Target, a nucleic acid-binding protein or possibly one domain of it: MTTTYDFPSDLLAGQQELHQVRAELSALLKRLPWSVEPLDAFSDDNGWRKVERPASPGWSADEQAEVEKLRQRERELAVFVSTHRYWSELGGPDRVTARSRLKHAHETPPDGSEDSEDSEDSGQTGRDS

Starting binder, an 86-residue minibinder: SSLEDLRRYLDLVRRAMPEMPPAEMASLLERQLARAKSPRARFALDKMSRVFLARMEEDITAEEFVRRGEELEREAREALEADAAQ

Modelled complex:
């Protein structure tokens, strides 16, 4: 198993922009109410669990449009990265390793760097698709 | 039409995940999102699309994908049924 992968420059750039878009989207969503639609506060205790949610003022049209723009770009970049021809040149185990390396290619910490939850345990590949 | 869009999307999660190539999954997601007209349906589909993206990026296993997809299916279905009741 090799530890060095020669990623095409367009694949590297796409992954870098995907990280940036996700950081922007995460920051935006943290500033927005929990529900896109206006909703009254809700409380329900129906015997086996209690559900409580605060009221939400909803999102403005401008806020909805900005989230939609970022999510659309996120999907475009994720598809570009995931369907890149480079992956077809690798065997299954190498592909999993290489994808992890791509996601961390812009990082320089010695080891153990924190990353988004999306880079948590990818798990073992159970099948090829 | 938003109930039909959700049913189609959920059917794909349940049936096609192991056999559908990532490019086809992405194209289907974009079509379903474009057809969702209510903010509630769009929001539910956005949640499911993130699970699809995580699977396409191989950040989660196929088992996790199915488990998360089934959970979000119920939430999305309940939201769409609530819209239809109004």
């Amino acid at each position: 198993m090799t530890t060095t992968y020669d990623f095409p420059s367009d694949l590297l750039a796409g992954q870098q922009e995907l990280h940036q878009v996700r950081a922007e989207l995460s920051a935006l969503l943290k500033r927005l109410p929990w529900s896109v639609e206006p909703l009254d506060a809700f409380s329900d205790d129906n015997g086996w669990r209690k559900v409580e949610r605060p009221a939400s003022p909803g999102w403005s049209a401008d806020e909805q449009a900005e989230v939609e723009k970022l999510r659309q770009r996120e999907r475009e970049l994720a598809v570009f990265v995931s369907t890149h021809r480079y992956w077809s040149e690798l065997g299954g185990p190498d592909r999993v390793t290489a994808r992890s390396r791509l996601k961390h290619a812009h990082e320089t910490p010695p080891d153990g760097s924190e990353d988004s939850e999306d880079s948590e345990d990818s798990g073992q590949t159970g099948r090829d698709s | 039409s938003s109930l039909e869009d959700l049913r189609r999307y959920l059917d794909l999660v349940r049936r096609a995940m192991p056999e559908m190539p990532p490019a086809e999954m992405a194209s289907l997601l974009e079509r379903q999102l474009a057809r969702a007209k209510s903010p509630r349906a769009r929001f539910a589909l956005d949640k499911m699309s993130r699970v699809f993206l995580a699977r396409m990026e191989e950040d989660i296993t196929a088992e996790e994908f199915v488990r998360r997809g089934e959970e979000l299916e119920r939430e999305a279905r309940e939201a769409l049924e609530a819209d239809a009741a109004q």

The site is mostly helical and rich in charge. Binder helix 2 lies against target R75 and V79. Helix 3 runs from the target's loop residues V36 and E37, past E68, R71, E74 and A78, to S82 and R22, and the binder loop that follows reaches target R95, R99 and K103.

All structures and binding effects here are predicted by a model, not observed in experiments. Each trial makes swaps in the parent, the best binder so far.

Trial 1. What follows from M to Y at position 17, in a loop, and R to A at position 74, in helix 4?

Result: Predicted binding is essentially unchanged, and the parent stays. Neither position holds a steady contact before or after. Elsewhere, binder E57 gains a salt bridge to target K103, while binder P39 leaves target E37.

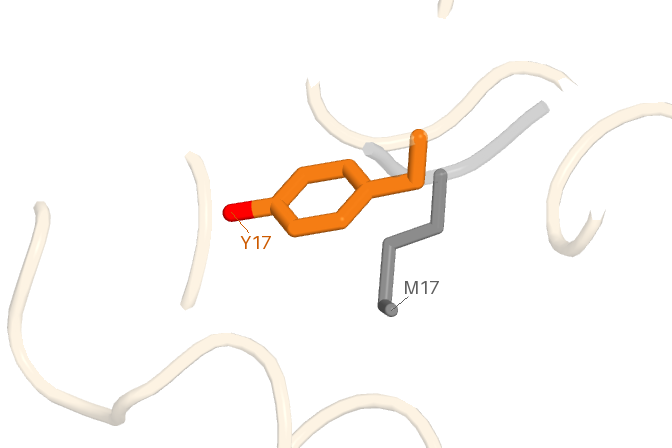
M to Y at position 17, with no target residue near enough to draw; close-ups show old side chains gray, new ones orange and target residues blue. These views use one predicted model apiece and draw its polar contacts as dashes; a bond that most other predictions lack is treated as absent in the text.

Trial 2. How does helix 3 respond to R to Y at position 40 and E to P at position 57?

Result: The variant is predicted to bind far more weakly and is dropped. The old residues form salt bridges with target E37 and R22, respectively, which neither replacement can do. Proline may also distort the helix, but the variant has no reliable placement to inspect.

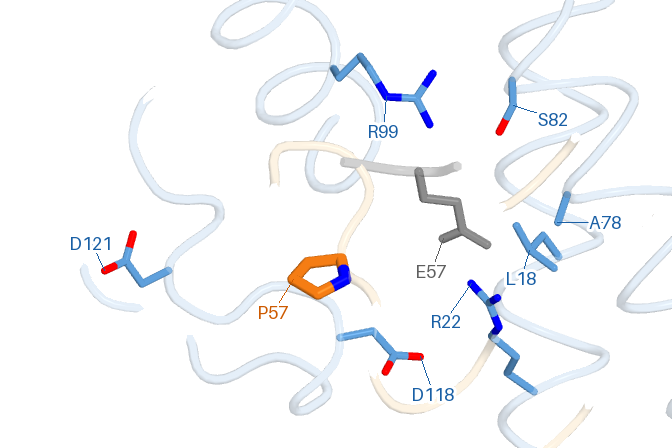
E to P at position 57, laid onto the parent's pose near target L18, R22 and R99.

Trial 3. What about A to S at position 26, in helix 2, with M to F at position 56, in helix 3?

Result: Predicted binding is greatly reduced, so the parent stays. Its A26 rests on target V79, and its M56 has a backbone hydrogen bond with target S82. The variant's position is uncertain; perhaps polar serine suits valine poorly, or the rigid ring fits worse than flexible methionine.

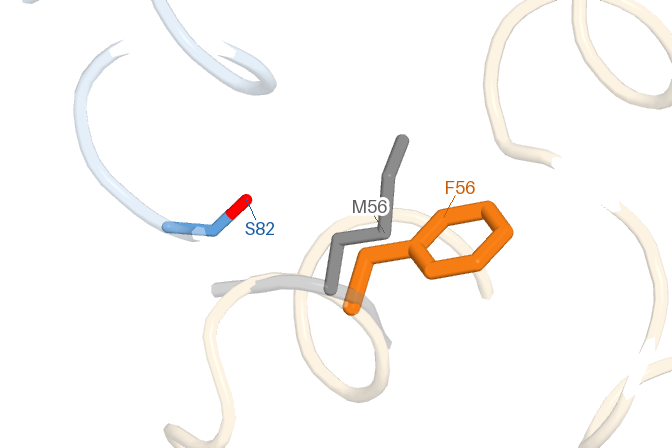
M to F at position 56, beside target S82.

Trial 4. What comes of R to E at position 40, R to T at position 42 and T to Y at position 61?

Result: This is expected to be a much weaker binder and is discarded. No dependable bound arrangement emerges. The arginines pair with target E37 and E68, so removing their charge and adding an acid plausibly hurts. Binder T61, in a loop, has no lasting contact to lose.

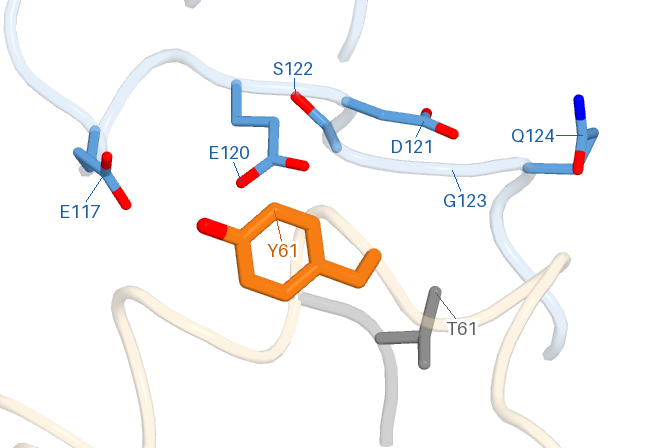
T to Y at position 61, laid onto the parent's pose near target E117, E120 and D121.

Trial 5. How do E to Q at position 57 and D to E at position 59 fare?

Result: They are predicted to destabilize the complex greatly and are not kept. Glutamine removes the charge that pairs with target R22, while glutamate lengthens the loop side chain that meets target K103. Either could matter, as the variant cannot be placed with confidence.

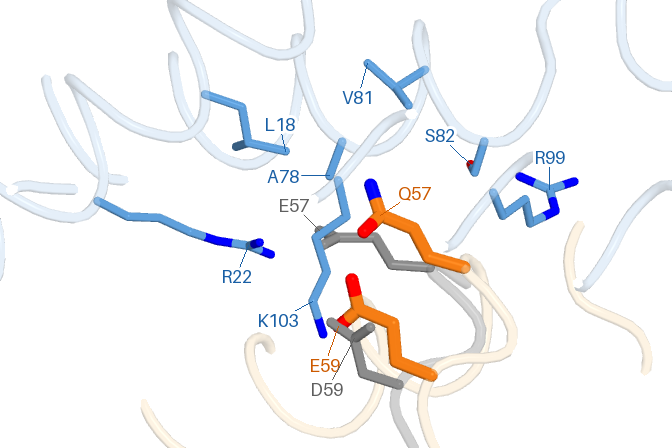
E to Q at position 57 and D to E at position 59, with target R22, R99 and K103.

Trial 6. What happens with A to L at position 23, P to H at position 39, R to D at position 50 and M to Q at position 56?

Result: The variant is far inferior by the score and is set aside. In the parent, P39 sits against target V36 and E37, M56 bonds to target S82, and A23 and R50 only graze the target. Without a trustworthy model of the new complex, no swap can be singled out.

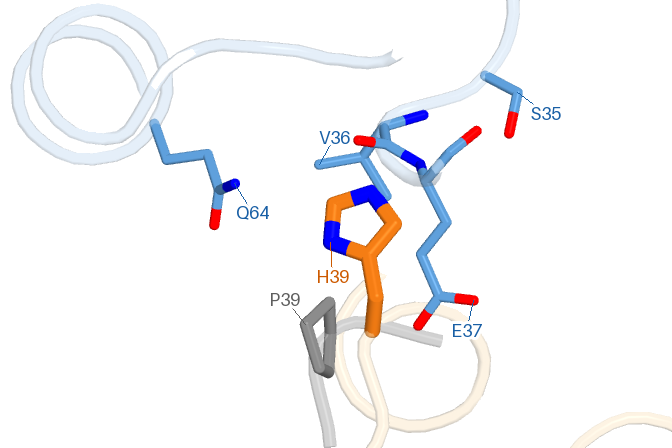
P to H at position 39, laid onto the parent's pose near target V36, E37 and Q64.

Trial 7. What is the effect of L to I at position 53, E to Q at position 58 and D to A at position 59?

Result: Predicted binding is reduced, and the parent remains. Isoleucine keeps target R75 and A78 but loses E74. Glutamine still lies against target R99, yet the loop's salt bridges to target R95 and K103 disappear. Stripping acids from beside this basic patch is a likely cost.

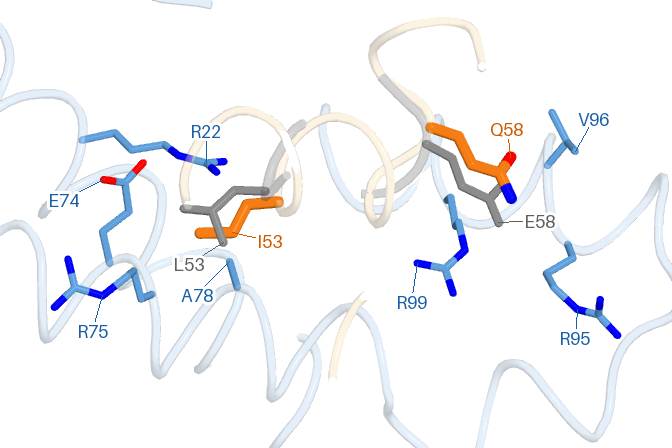
L to I at position 53 and E to Q at position 58, with target E74, R75, A78, R95 and R99.

Trial 8. Where do S to R at position 27, in helix 2, and D to N at position 46, in helix 3, lead?

Result: The variant is predicted to bind more tightly and becomes the parent. Position 46 stays against target R71 but trades salt bridges with target R71 and R75 for a hydrogen bond to E68. An amide can both donate and accept hydrogen bonds, which may suit these mixed charges. Position 27 makes no steady contact either way, though its contribution is not isolated.

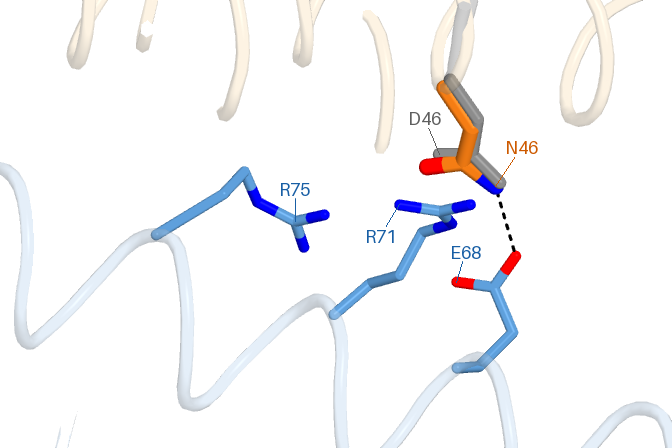
D to N at position 46, among target E68, R71 and R75.

Trial 9. What follows from A to L at position 26, F to Q at position 43 and R to Q at position 50?

Result: Predicted binding is improved, and all three swaps carry forward. Where alanine only brushes target V79, the longer leucine reaches target R75. Binder Q50 lies along target R71 and hydrogen-bonds to E74, probably relieving repulsion between the old arginine and R71. Binder Q43 keeps phenylalanine's contact with target V36. Elsewhere, binder E30 gains packing against target R75, and binder R42 loses its salt bridge to target E68.

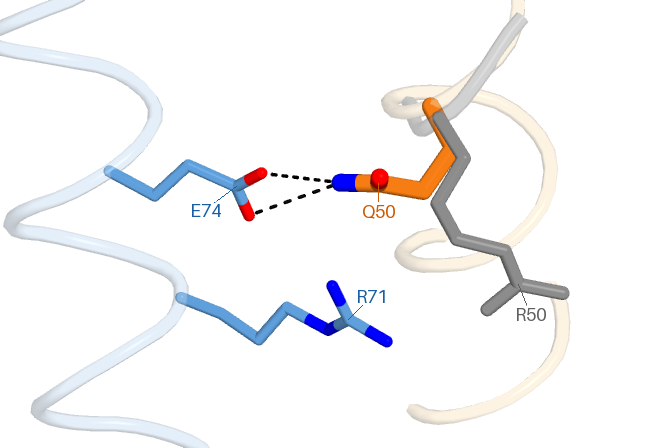
R to Q at position 50, beside target R71 and E74.

Trial 10. How do R to Y at position 40 and D to A at position 59 fare together?

Result: They are predicted to destabilize the complex greatly, so neither is kept. Tyrosine touches target E37, as arginine does, but alanine cannot keep the salt bridge to target K103. Binder P39 and L53 also lose target Q64 and R75, respectively, suggesting a disturbance beyond the swapped sites.

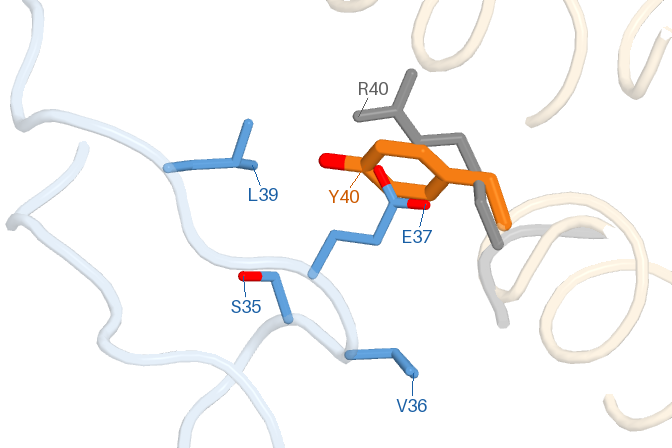
R to Y at position 40, near target V36 and E37.

Trial 11. What comes of L to Q at position 28, E to S at position 30, L to I at position 33 and L to I at position 53?

Result: This is expected to be a stronger binder and becomes the parent. Serine replaces a salt bridge to target R75 with a hydrogen bond, and binder I33 now settles against that arginine. Binder L26 gains target V79, and binder R42 gains target Q64 and E68. A smaller residue at 30 may let the helices seat more closely. Position 53 keeps the same partners, and position 28 still has no steady ones.

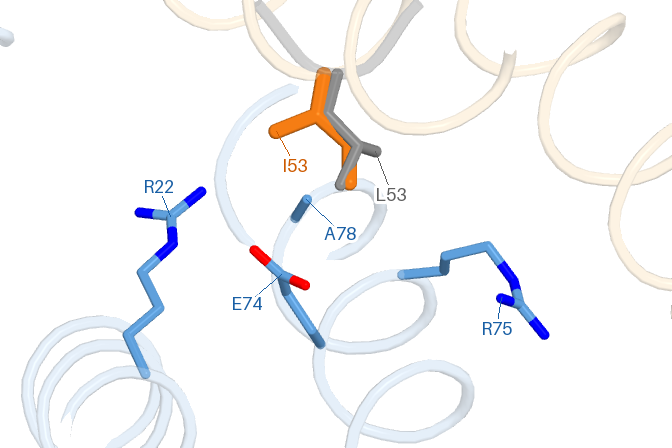
L to I at position 53, against target E74, R75 and A78.

Trial 12. What about R to M at position 27, E to P at position 57 and D to Q at position 59?

Result: The variant is predicted to bind more weakly and is dropped. Methionine gains contact with target V79, but the salt bridges to target R22 and K103 vanish, as does binder M56's backbone hydrogen bond with target R99. The added hydrophobic contact apparently cannot compensate.

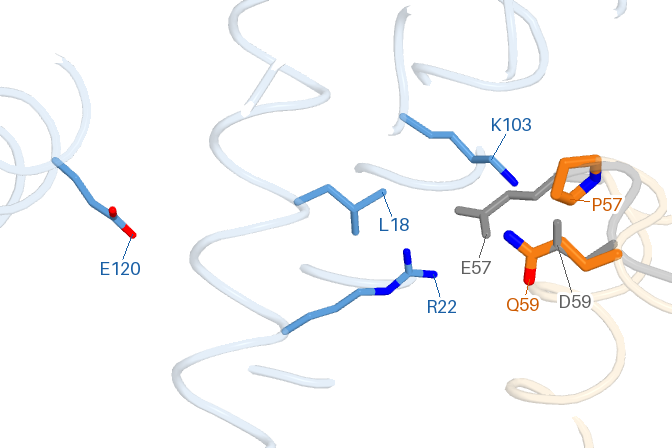
E to P at position 57 and D to Q at position 59, with target R22 and K103.

Trial 13. What happens with A to E at position 23 and I to L at position 53?

Result: Predicted binding is reduced, and the parent stays. Position 23 moves from target V79 to T83, while leucine holds target E74 but loses R75 and A78. Binder S30, I33 and S49 also stop packing against target R75, so a looser fit there may be responsible.

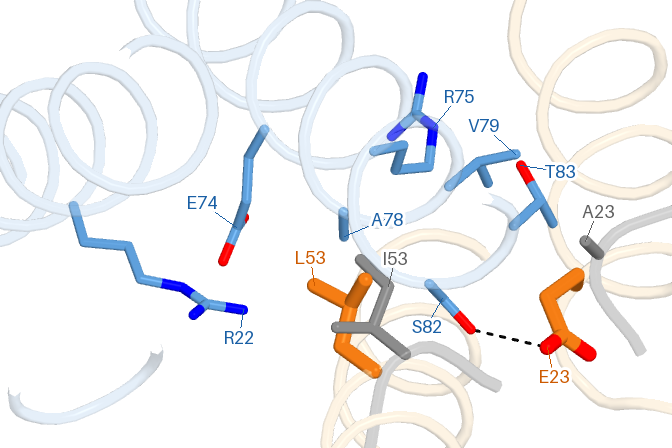
I to L at position 53 and A to E at position 23, with target E74, R75, V79 and T83.

Trial 14. What is the effect of S to Q at position 30, R to H at position 40 and E to Y at position 57?

Result: By the score the variant is far inferior, and it is discarded. Glutamine still hydrogen-bonds to target R75, histidine meets target E37, and tyrosine reaches target L18, V81 and K103. However, the salt bridge to target R22 goes, binder I33 leaves target R75, and binder M56 loses target A78 and R99. These losses seem to outweigh the gains.

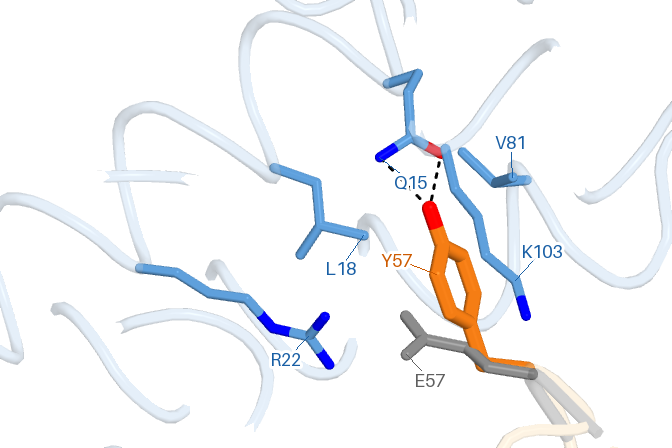
E to Y at position 57, among target L18, R22, V81 and K103.

Trial 15. How does helix 3 respond to Q to R at position 43, N to H at position 46 and E to I at position 57?

Result: A much weaker binder is expected, so the parent remains. The binder shifts, and position 43 leaves target V36 for S129. Histidine hydrogen-bonds to target R71 instead of E68 and R75. Isoleucine lies against target L18 and A78, while binder D59 takes over target R22. Lost packing at binder L26, I33 and P39 probably adds to the cost.

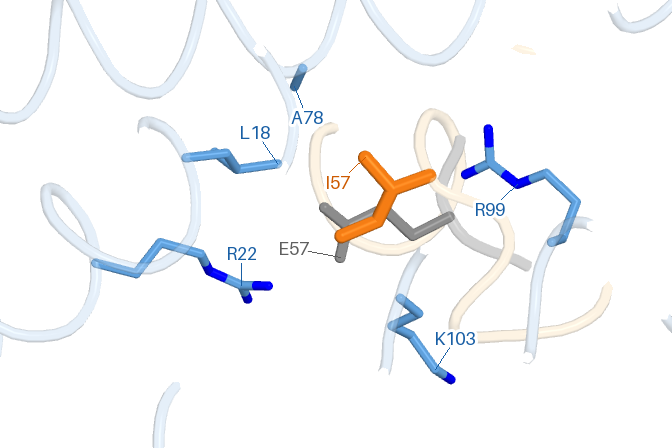
E to I at position 57, among target L18, R22, A78 and R99.

Trial 16. Where do L to A at position 26, S to E at position 30, N to D at position 46 and Q to R at position 50 lead?

Result: Predicted binding is greatly reduced, and these returns to starting residues are rejected. The acids form salt bridges with target R75 and R71, but alanine gives up leucine's packing and binder R50 puts positive charge beside target R71. The binder shifts, with its I33 and R42 losing contacts. Fit appears to matter more here than added salt bridges.

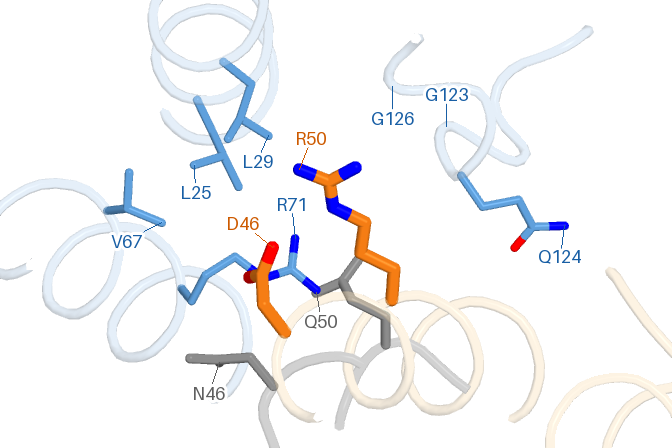
N to D at position 46 and Q to R at position 50, near target V67 and R71.

Trial 17. What follows from S to E at position 30 and E to D at position 57?

Result: The variant is predicted to bind more weakly and is not kept. Glutamate pairs with target R75 in place of serine's hydrogen bond, and aspartate keeps target R22 while adding R99 and K103. Binder M56 loses target A78, but the contacts do not clearly explain the decline.

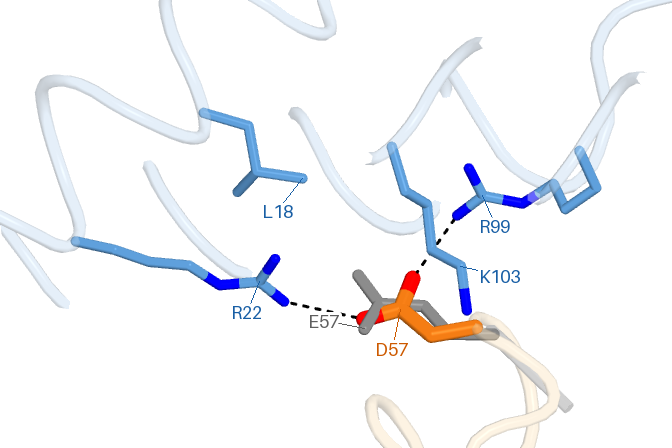
E to D at position 57, with target R22, R99 and K103.

Trial 18. How do R to K at position 27 and D to H at position 59 fare?

Result: Predicted binding is about the same, and the parent stays. Lysine, like arginine, only skims target V79. Histidine replaces the salt bridge to target K103 with a hydrogen bond and packing, and removes an acid from beside target E120, while binder M56 loses its backbone bond with target R99. These effects may cancel.

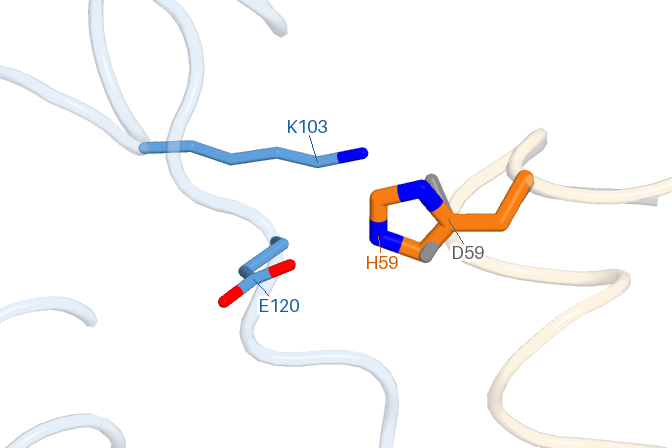
D to H at position 59, with target K103 and E120.

The best design comes from trial 11, includes the swaps of trials 8 and 9, and is predicted to bind far more tightly than the start, with a confidently modelled interface.

Its sequence: SSLEDLRRYLDLVRRAMPEMPPAEMLRQLSRQIARAKSPRARQALNKMSQVFIARMEEDITAEEFVRRGEELEREAREALEADAAQ

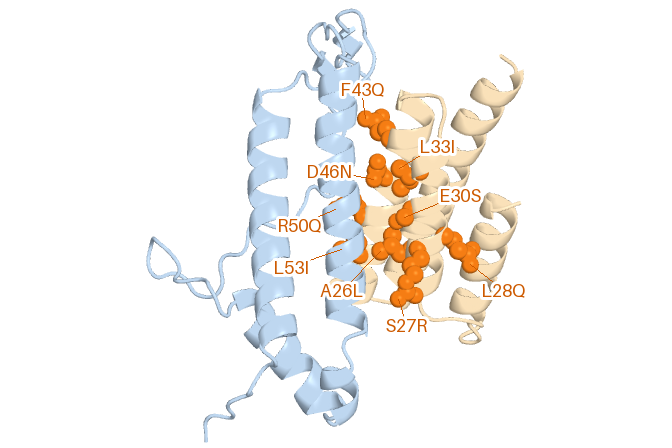
The whole final complex, target pale blue and binder pale orange, with side chains that differ from the start as orange spheres.

The predictions favor close packing and neutral polar groups around target R71 and R75. On the binder, that means aliphatic L26, I33 and I53 against target R75 and its neighbors, a small hydrogen-bonding serine at 30, and amides at 46 and 50 that reach target E68 and E74. These swaps arrive in groups, so their individual shares are unknown. Binder A23 and M56 cover target V79, while binder P39, R42 and Q43 hold the end near target V36, Q64 and E68.

At the other end, the predictions favor charge: binder E57 facing target R22, binder E58 facing target R99, and a partner for target K103 at position 59, either aspartate or apparently histidine. Every variant that replaces binder E57 fares worse, even with aspartate, although each carries other swaps too. The predictions also argue against arginine at 50, alanine at 59, long side chains at 30, and acids that gain a salt bridge to target R71 or R75 at the expense of the surrounding fit.